A nanobody against a Caldimicrobium Rieske domain-containing protein

Here is the target, a Rieske domain-containing protein from Caldimicrobium: MKRRDFLKFLGFFSIGFFGFLGLQNLAYLSRPAPKKIFLSKSDLEKIKTLYLGEDFILVKKEIGYLSFSRRCPHLGCKLNFDPERELIVCPCHQSKFTLQGKFLEGPAKKDLRKIPSKLKDEGLEVELT

And here is the starting binder, a 117-residue nanobody: QVQLVESGGGLVQSGDSLRLSCTASGRSSKILVMGWYRQAPGKRRELVADITINGGTNYADSVKGRFTISRDNTKDTVYLQMNSLKPEDTAVYYCNAEWARSPDEYWGKGTQVTVSS

Backbone model:
């Protein structure tokens, strides 16, 4: 290997290494913060059984609330609500879930993913992760 | 009011069998899911097994092949047949039921299972 070719090799390797470190730093700094959705007390008072958010489902309990991902654990389809049966249903492959997020039937074979929520004096905070 | 009444717990030796039962009452809607959870001292309550109204079953890995869950929908009763019991199975076993049209969880008071070596 000629000295010039070796120096060119080291230069390319060094550029790739520092470029990789730069991309890692940019990826770290650009990672999305946890998305927080807030529902005021007046919003919560409108909920009788269940609320379908863009990316979450909120179920009203006797005491407190349950929050779930609105994405079906099978293939990520948006879940809907069957008001006649009061079941959470996936329109893509007809998986069904109870109001507690338990898998009942269909190809999903997994419970709904629970999402953190915190009841505050001014309302409910849901943390989409 | 909702009642979940467990029975069948006790003190047994390693390798023995026990059968737990739990009868649910107090609501007119169907019971969509019935199950058993257990809690050992100093540990979190964990799922042991559950069974849906349609007969679908789910088991914890630690009990697969040794425990069998079943239900009688005419009596609203769930059973847990526990074979080849080990000291690690020692816990309070809680019955759980999920009623249709209710987002709330309902729990029994629990029954103690103790497995001595």
């Amino acid at each position: 290997m000629k000295r010039r070719d070796f120096l060119k090799f080291l230069g390319f390797f060094s550029i790739g290494f520092f470029g990789f470190l730069g991309l890692q730093n940019l990826a770290y700094l650009s990672r999305p913060a946890p998305k927080k959705i807030f529902l005021s007390k007046s919003d919560l008072e409108k909920i009788k059984t269940l609320y379908l958010g863009e990316d979450f489902i909120l179920v009203k309990k006797e005491i407190g609330y349950l929050s779930f991902s609105r994405r079906c654990p099978h293939l990520g389809c948006k879940l809907n609500f069957d008001p006649e049966r009061e079941l959470i249903v996936c329109p893509c492959h007809q998986s069904k879930f109870t109001l507690q997020g338990k898998f009942l039937e269909g190809p999903a074979k997994k419970d709904l993913r629970k999402i953190p929520s915190k009841l505050k004096d001014e309302g409910l905070e849901v943390e989409l992760t | 009011q909702v009642q979940l009444v467990e029975s069948g717990g006790g003190l047994v030796q390693s390798g023995d069998s026990l059968r737990l039962s739990c009868t649910a009452s107090g609501r007119s809607s169907k019971i969509l899911v019935m199950g058993w959870y257990r809690q050992a001292p100093g540990k979190r309550r964990e799922l042991v097994a559950d069974i849906t109204i349609n007969g679908g079953t789910n088991y914890a890995d630690s009990v697969k092949g040794r425990f069998t869950i079943s239900r009688d929908n005419t009596k609203d009763t769930v059973y847990l047949q526990m074979n080849s019991l080990k000291p690690e199975d020692t816990a309070v076993y809680y019955c759980n039921a999920e009623w249709a049209r209710s987002p709330d969880e309902y729990w029994g008071k629990g029954t103690q299972v103790t497995v001595s070596s």

We'll number each chain sequentially, without an antibody numbering scheme. Every structure and binding outcome here came from computation, not measurement.

The site spanned strands and loops of the target, mainly V59 to E62, E84 to E86 and T98 to E105. The binder's CDR1 and CDR2 loops met the last stretch, where its D50 formed a salt bridge with target K102, and CDR3 reached all three. Each variant was built from, and compared with, the best design so far, which we'll call the parent sequence.

1. We began with L32R/N54L. Binder L32, in CDR1, rested against target T98, and N54, in CDR2, hydrogen-bonded to target E105. Judged against the parent sequence, the pair conferred greatly diminished predicted binding. No reliable pose emerged. Charging a nonpolar contact or removing a hydrogen-bonding amide could each have been responsible.

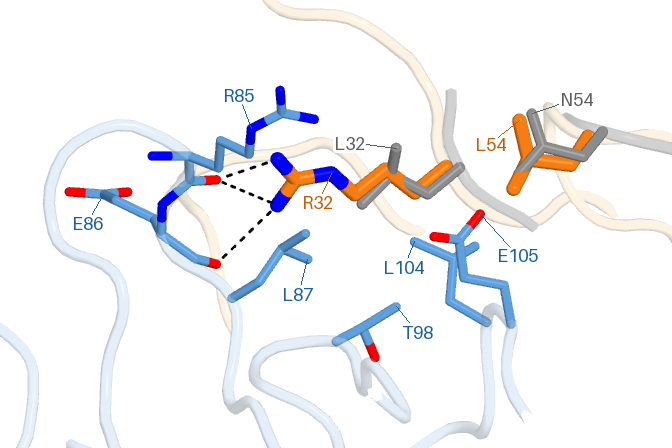
L32R/N54L near target T98, L104 and E105, with old side chains gray, new ones orange and target residues blue. Here and below, any dashes link polar atoms that lie close in one sampled model; some don't hold up in repeat predictions, and the text doesn't count them.

2. Next came L32I/T52I/E105R. Binder L32 touched target T98, T52 in CDR2 lay against target L104, and the binder's own E105, in CDR3, grazed target Q100. Under this variant, interaction was predicted to be strongly disfavoured. The model could not place the binder with confidence, so altered shape and reversed charge both remained suspects.

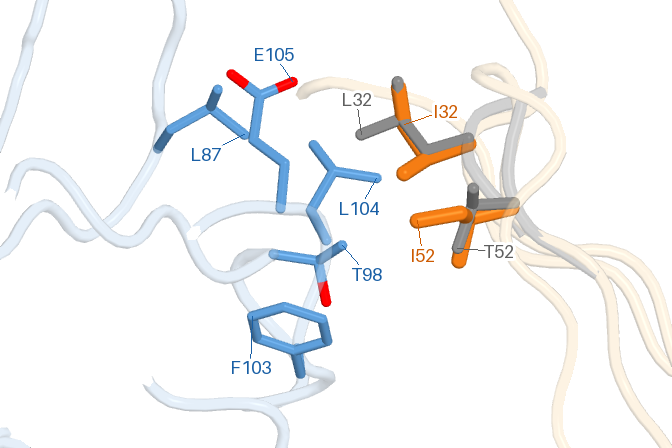
L32I and T52I, laid onto the earlier design's pose, near target T98 and L104.

3. D104E lengthened a CDR3 side chain. The aspartate had leaned on target E62, despite their like charges, and hydrogen-bonded to its backbone, while its own backbone bonded to target Q100. With D104E introduced, predicted binding improved. Glutamate kept the E62 contacts and reached target K61, and binder E98 and E105 gained contacts around Q100. The extra methylene probably let the loop settle better. This became the parent sequence.

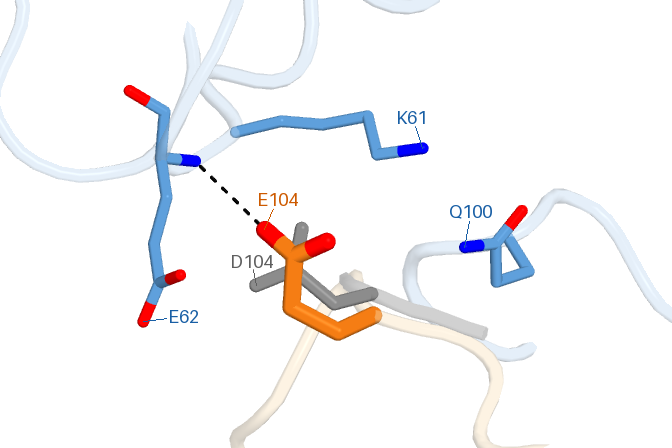
D104E beside target K61, E62 and Q100.

4. E98D/P103V/E104D changed three CDR3 residues. Binder E98 hydrogen-bonded to target T98 and the Q100 backbone, P103 nestled against target V59, K61 and L99, and E104 spanned K61 and E62. Against the parent sequence, modelled binding was much diminished. D98 lost both hydrogen bonds, V103 kept the packing but lost a backbone bond to Q100, and D104 no longer reached K61. These losses may have added up.

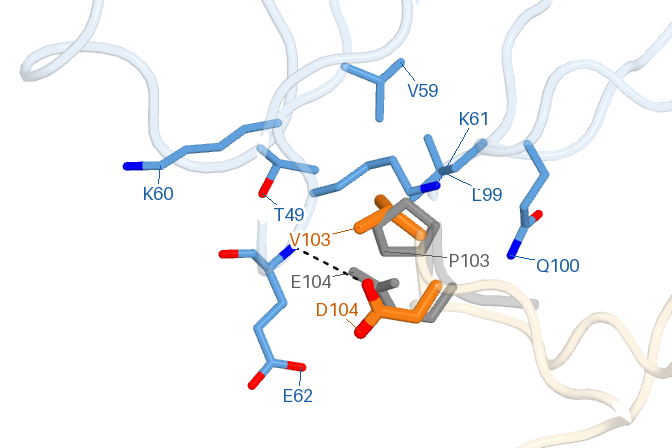
P103V and E104D among target V59, K61, E62, L99 and Q100.

5. E105D shortened the binder glutamate lying against target Q100. Under this variant, predicted interaction was essentially unaffected. Aspartate hydrogen-bonded to Q100 instead, apparently an even trade, and the parent sequence stayed.

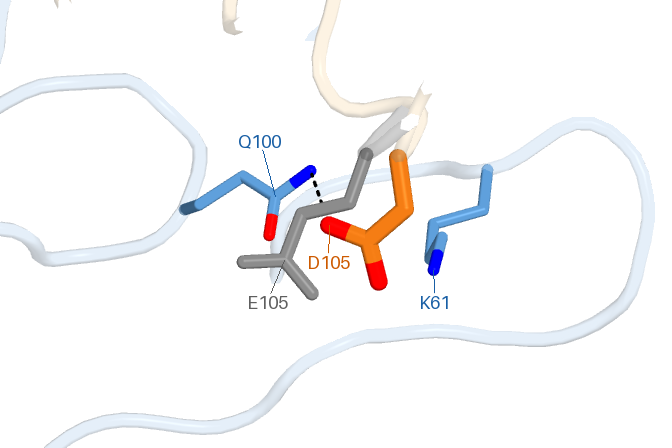
E105D near target K61 and Q100.

6. N58W/P103Y introduced two aromatics. Binder N58, in CDR2, had no lasting contact, while P103 sat against target V59, K61 and L99. With both introduced, binding was predicted to weaken sharply, and no dependable pose was found. A rigid tyrosine ring may not have fitted the proline's space, though tryptophan could also have been at fault.

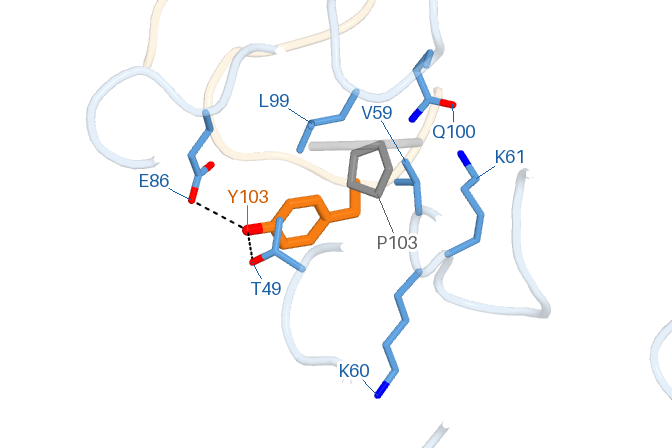
P103Y near target V59, K61 and L99.

7. In E98L/E104D, binder E98 had been hydrogen-bonding to target T98 and Q100, and E104 touching K61 and E62. Judged against the parent sequence, the pair conferred no real change in predicted binding. L98 lay against target Q100 and K102, D104 lost K61, and backbone bonding to Q100 shifted from binder P103 to S102 and D104. Leucine's packing perhaps offset the shorter acid. Neither substitution was kept.

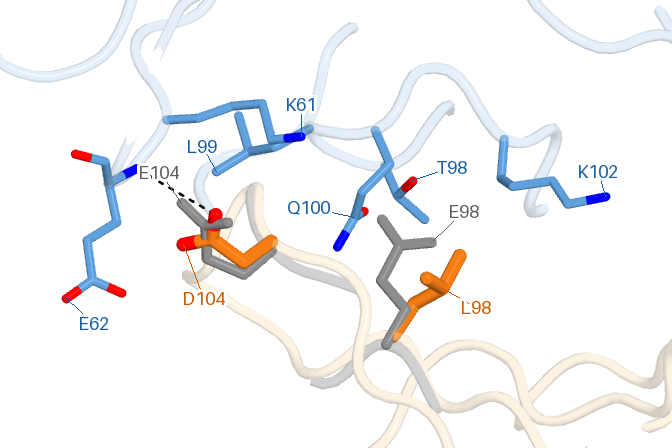
E98L and E104D with target K61, E62, T98, Q100 and K102.

8. S102L replaced a small CDR3 residue that only brushed target L99. Under this variant, modelled interaction was strongly disfavoured, and no trustworthy pose remained. So light a contact hardly explained that. The loop may have needed serine's small size or polarity to hold its shape.

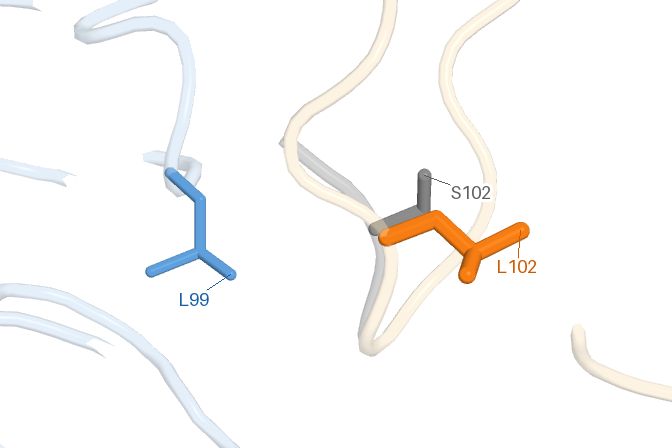
S102L beside target L99.

9. S102I/E105Y altered that serine near target L99, along with the binder glutamate against target Q100. With these introduced, predicted binding weakened greatly. The binder's placement was again uncertain. That fitted a dislike of bulky nonpolar residues at 102, although losing the acid at 105 may have contributed.

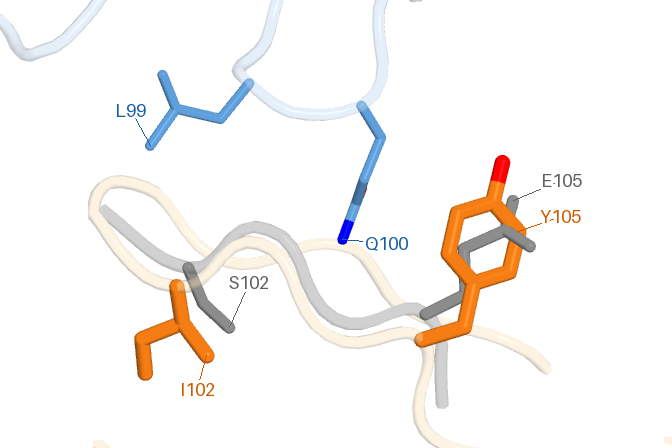
S102I/E105Y near target L99 and Q100.

10. R101K/E105D preserved both charges. Binder R101, in CDR3, hydrogen-bonded to the backbone of target E84 and rested on E86, while binder E105 touched target Q100. Against the parent sequence, the pair conferred improved predicted binding. K101 kept those contacts and added target R85, while D105 hydrogen-bonded to Q100 and formed a salt bridge with K61. Since E105D alone had been neutral, the slimmer lysine probably mattered, by itself or in combination. Both were carried forward.

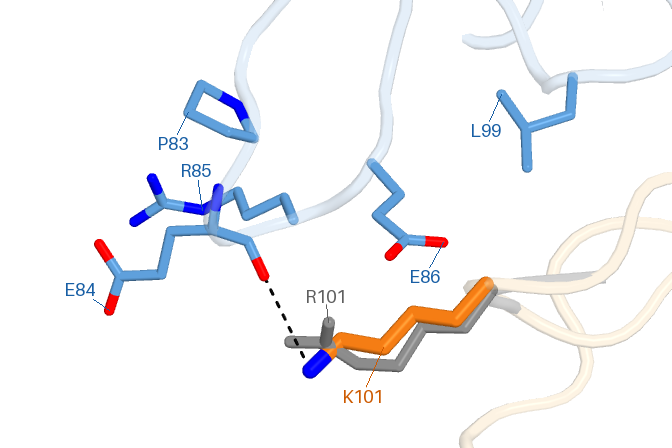
R101K beside target E84, R85 and E86.

11. W99Y exchanged aromatics at a CDR3 position without a steady target contact. Under this variant, interaction was computed to be about unaffected. Tyrosine also stayed clear of the target, which probably explained the indifference, although binder V33 now touched target K102. The parent sequence stood.

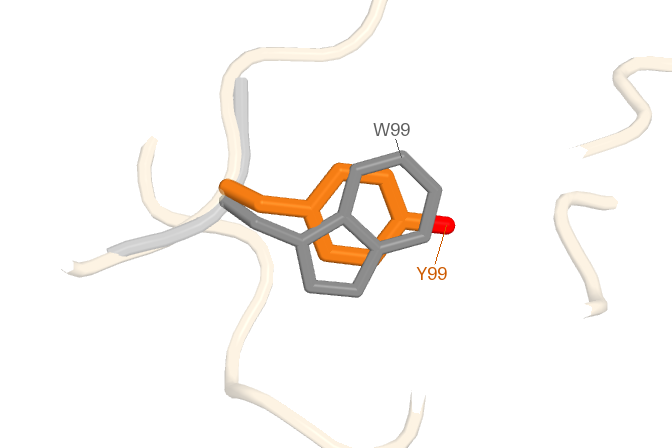
W99Y, with no target residue close enough to be drawn.

12. Then came E98D/A100E/P103R, all in CDR3. Binder E98 hydrogen-bonded to target T98, A100 made no regular contact, and P103 lay against target V59, K61 and L99. With these introduced, predicted binding improved. D98 held the T98 bond this time, and E100 stayed off the target. R103 traded the proline's packing for contact with target T49, a hydrogen bond to the K60 backbone and a bond from its own backbone to K61. Binder S102 gained a backbone bond to target Q100. Arginine's reach plausibly helped, but no substitution was isolated. All three entered the parent sequence.

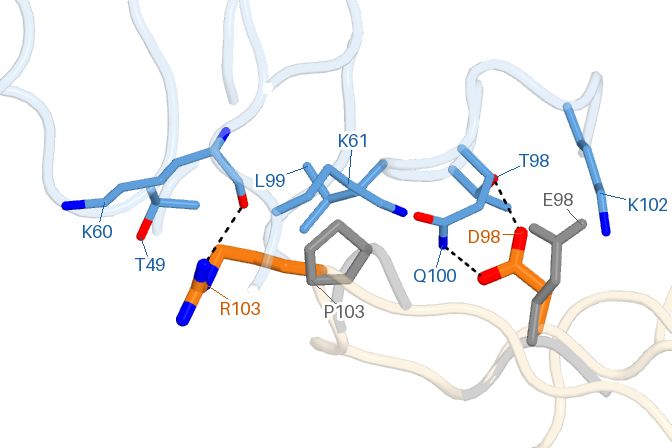
E98D and P103R with target T49, K60, K61, T98 and Q100.

13. R103D/E104Q changed two neighbouring charges. Binder R103 engaged target T49, K60 and K61, and E104, in this parent's model, formed a salt bridge with K61 while touching E62. Judged against the parent sequence, predicted binding was greatly diminished. D103 made only a backbone bond to target Q100, and Q104 only a hydrogen bond to E62. Releasing the K60–K61 segment probably outweighed any relief from repulsion with E62.

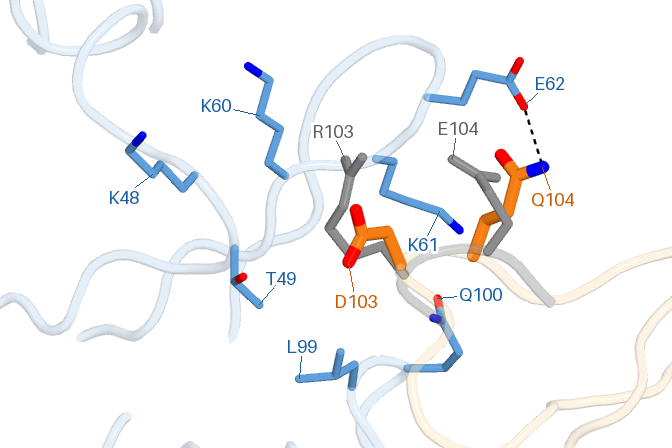
R103D/E104Q near target T49, K60, K61, E62 and Q100.

14. K101Y/E104I replaced the binder lysine on target E84 to E86 and the glutamate on target K61 and E62. Under this variant, interaction was predicted to be heavily disfavoured. No convincing pose appeared, possibly because two charged anchors had gone at once.

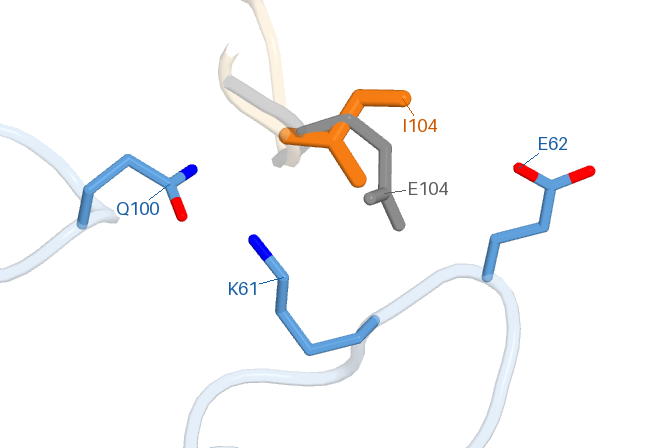
E104I near target K61, E62 and Q100.

15. In N54S/E104P, binder N54 had been hydrogen-bonding to target E105, and E104 holding target K61 and E62. With both introduced, modelled binding weakened markedly. Serine, being shorter, made no steady contact, and proline only skimmed target E62 and Q100. Binder R103 shifted from target K60 and K61 to the K48 backbone, and S102 lost its bond to Q100, suggesting a displaced loop.

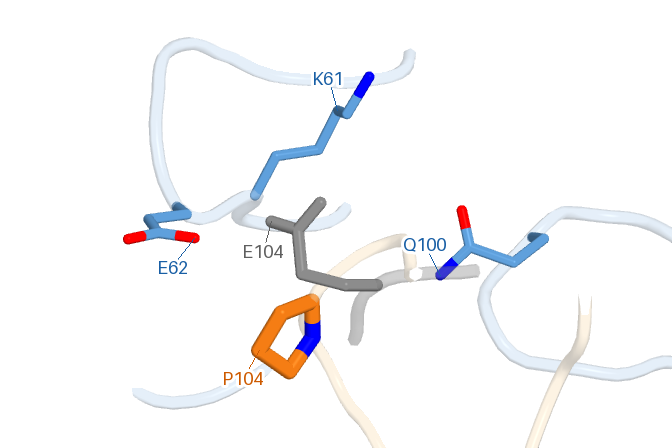
E104P beside target K61, E62 and Q100.

16. N96Y/W99Y placed two tyrosines in CDR3. Binder N96 hydrogen-bonded to target K102, while W99 had no stable contact. Against the parent sequence, the pair conferred improved predicted binding. Y96 lay against K102, and Y99 remained out of contact. An aromatic ring suits lysine's long hydrocarbon stem, and W99Y had been neutral in an earlier parent, so Y96 was the likelier contributor. Both were kept.

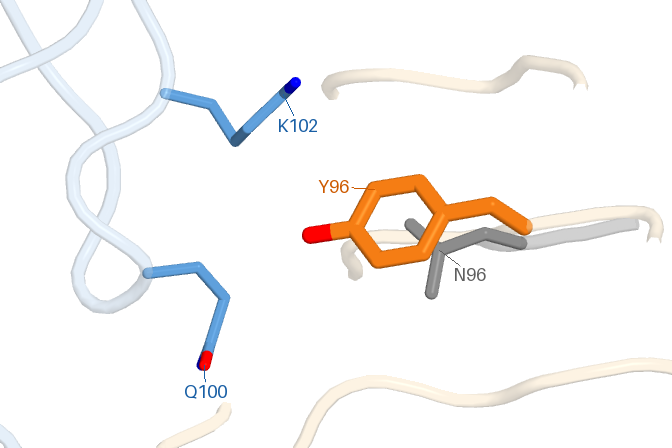
N96Y beside target Q100 and K102.

17. E104P, by itself, replaced the binder glutamate that lay against target K61 and E62 and bonded to the E62 backbone. Under this variant, predicted interaction was strongly disfavoured. Proline scarcely reached either residue, and binder R103 lost its bond to the target K60 backbone. Proline cannot donate hydrogen bonds and constrains the chain, so it probably disturbed its neighbour too.

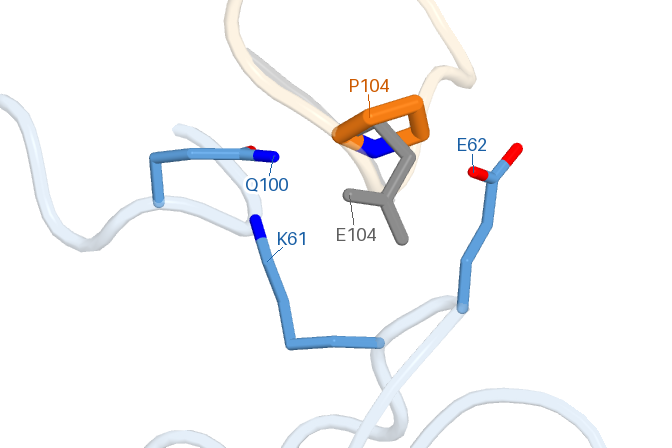
E104P near target K61, E62 and Q100.

The best design overall was variant 16, carrying N96Y/E98D/W99Y/A100E/R101K/P103R/D104E/E105D. Its modelled interface was confident, and its predicted binding was far better than at the start.

Here is its sequence: QVQLVESGGGLVQSGDSLRLSCTASGRSSKILVMGWYRQAPGKRRELVADITINGGTNYADSVKGRFTISRDNTKDTVYLQMNSLKPEDTAVYYCYADYEKSREDYWGKGTQVTVSS

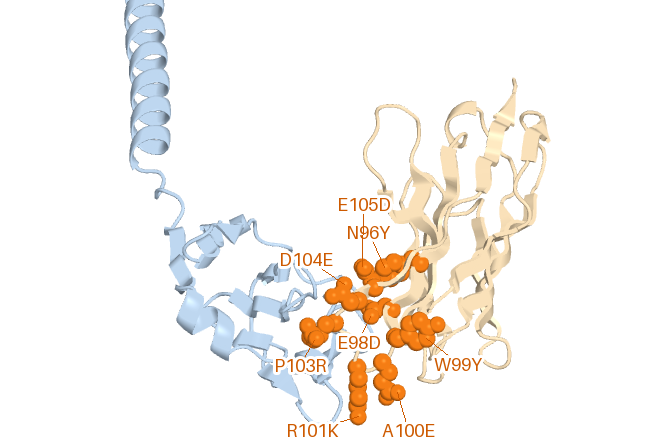
The whole final complex, with the target pale blue, the binder pale orange and side chains that differ from the start as orange spheres.

So what did this target want? The predictions favoured a CDR3 joining its three stretches. At binder 104, glutamate did best, spanning target K61 and E62 despite the nearby like charge. The preferred combinations had lysine at 101 against target E84 to E86, arginine at 103 reaching the K60 backbone, a small serine at 102, and aspartates at 98 and 105 beside target T98 and Q100. Target K102 was held by the binder's D50 salt bridge, a hydrogen bond from framework Y37, and packing from V33 and Y96. Binder 99 accepted either aromatic tried.

The predictions argued most directly against leucine at 102 and proline at 104. They also favoured keeping the acid at 105 and leaving binder L32, T52 and N54 against target T98, L104 and E105, though that advice rested on variants with several substitutions at once.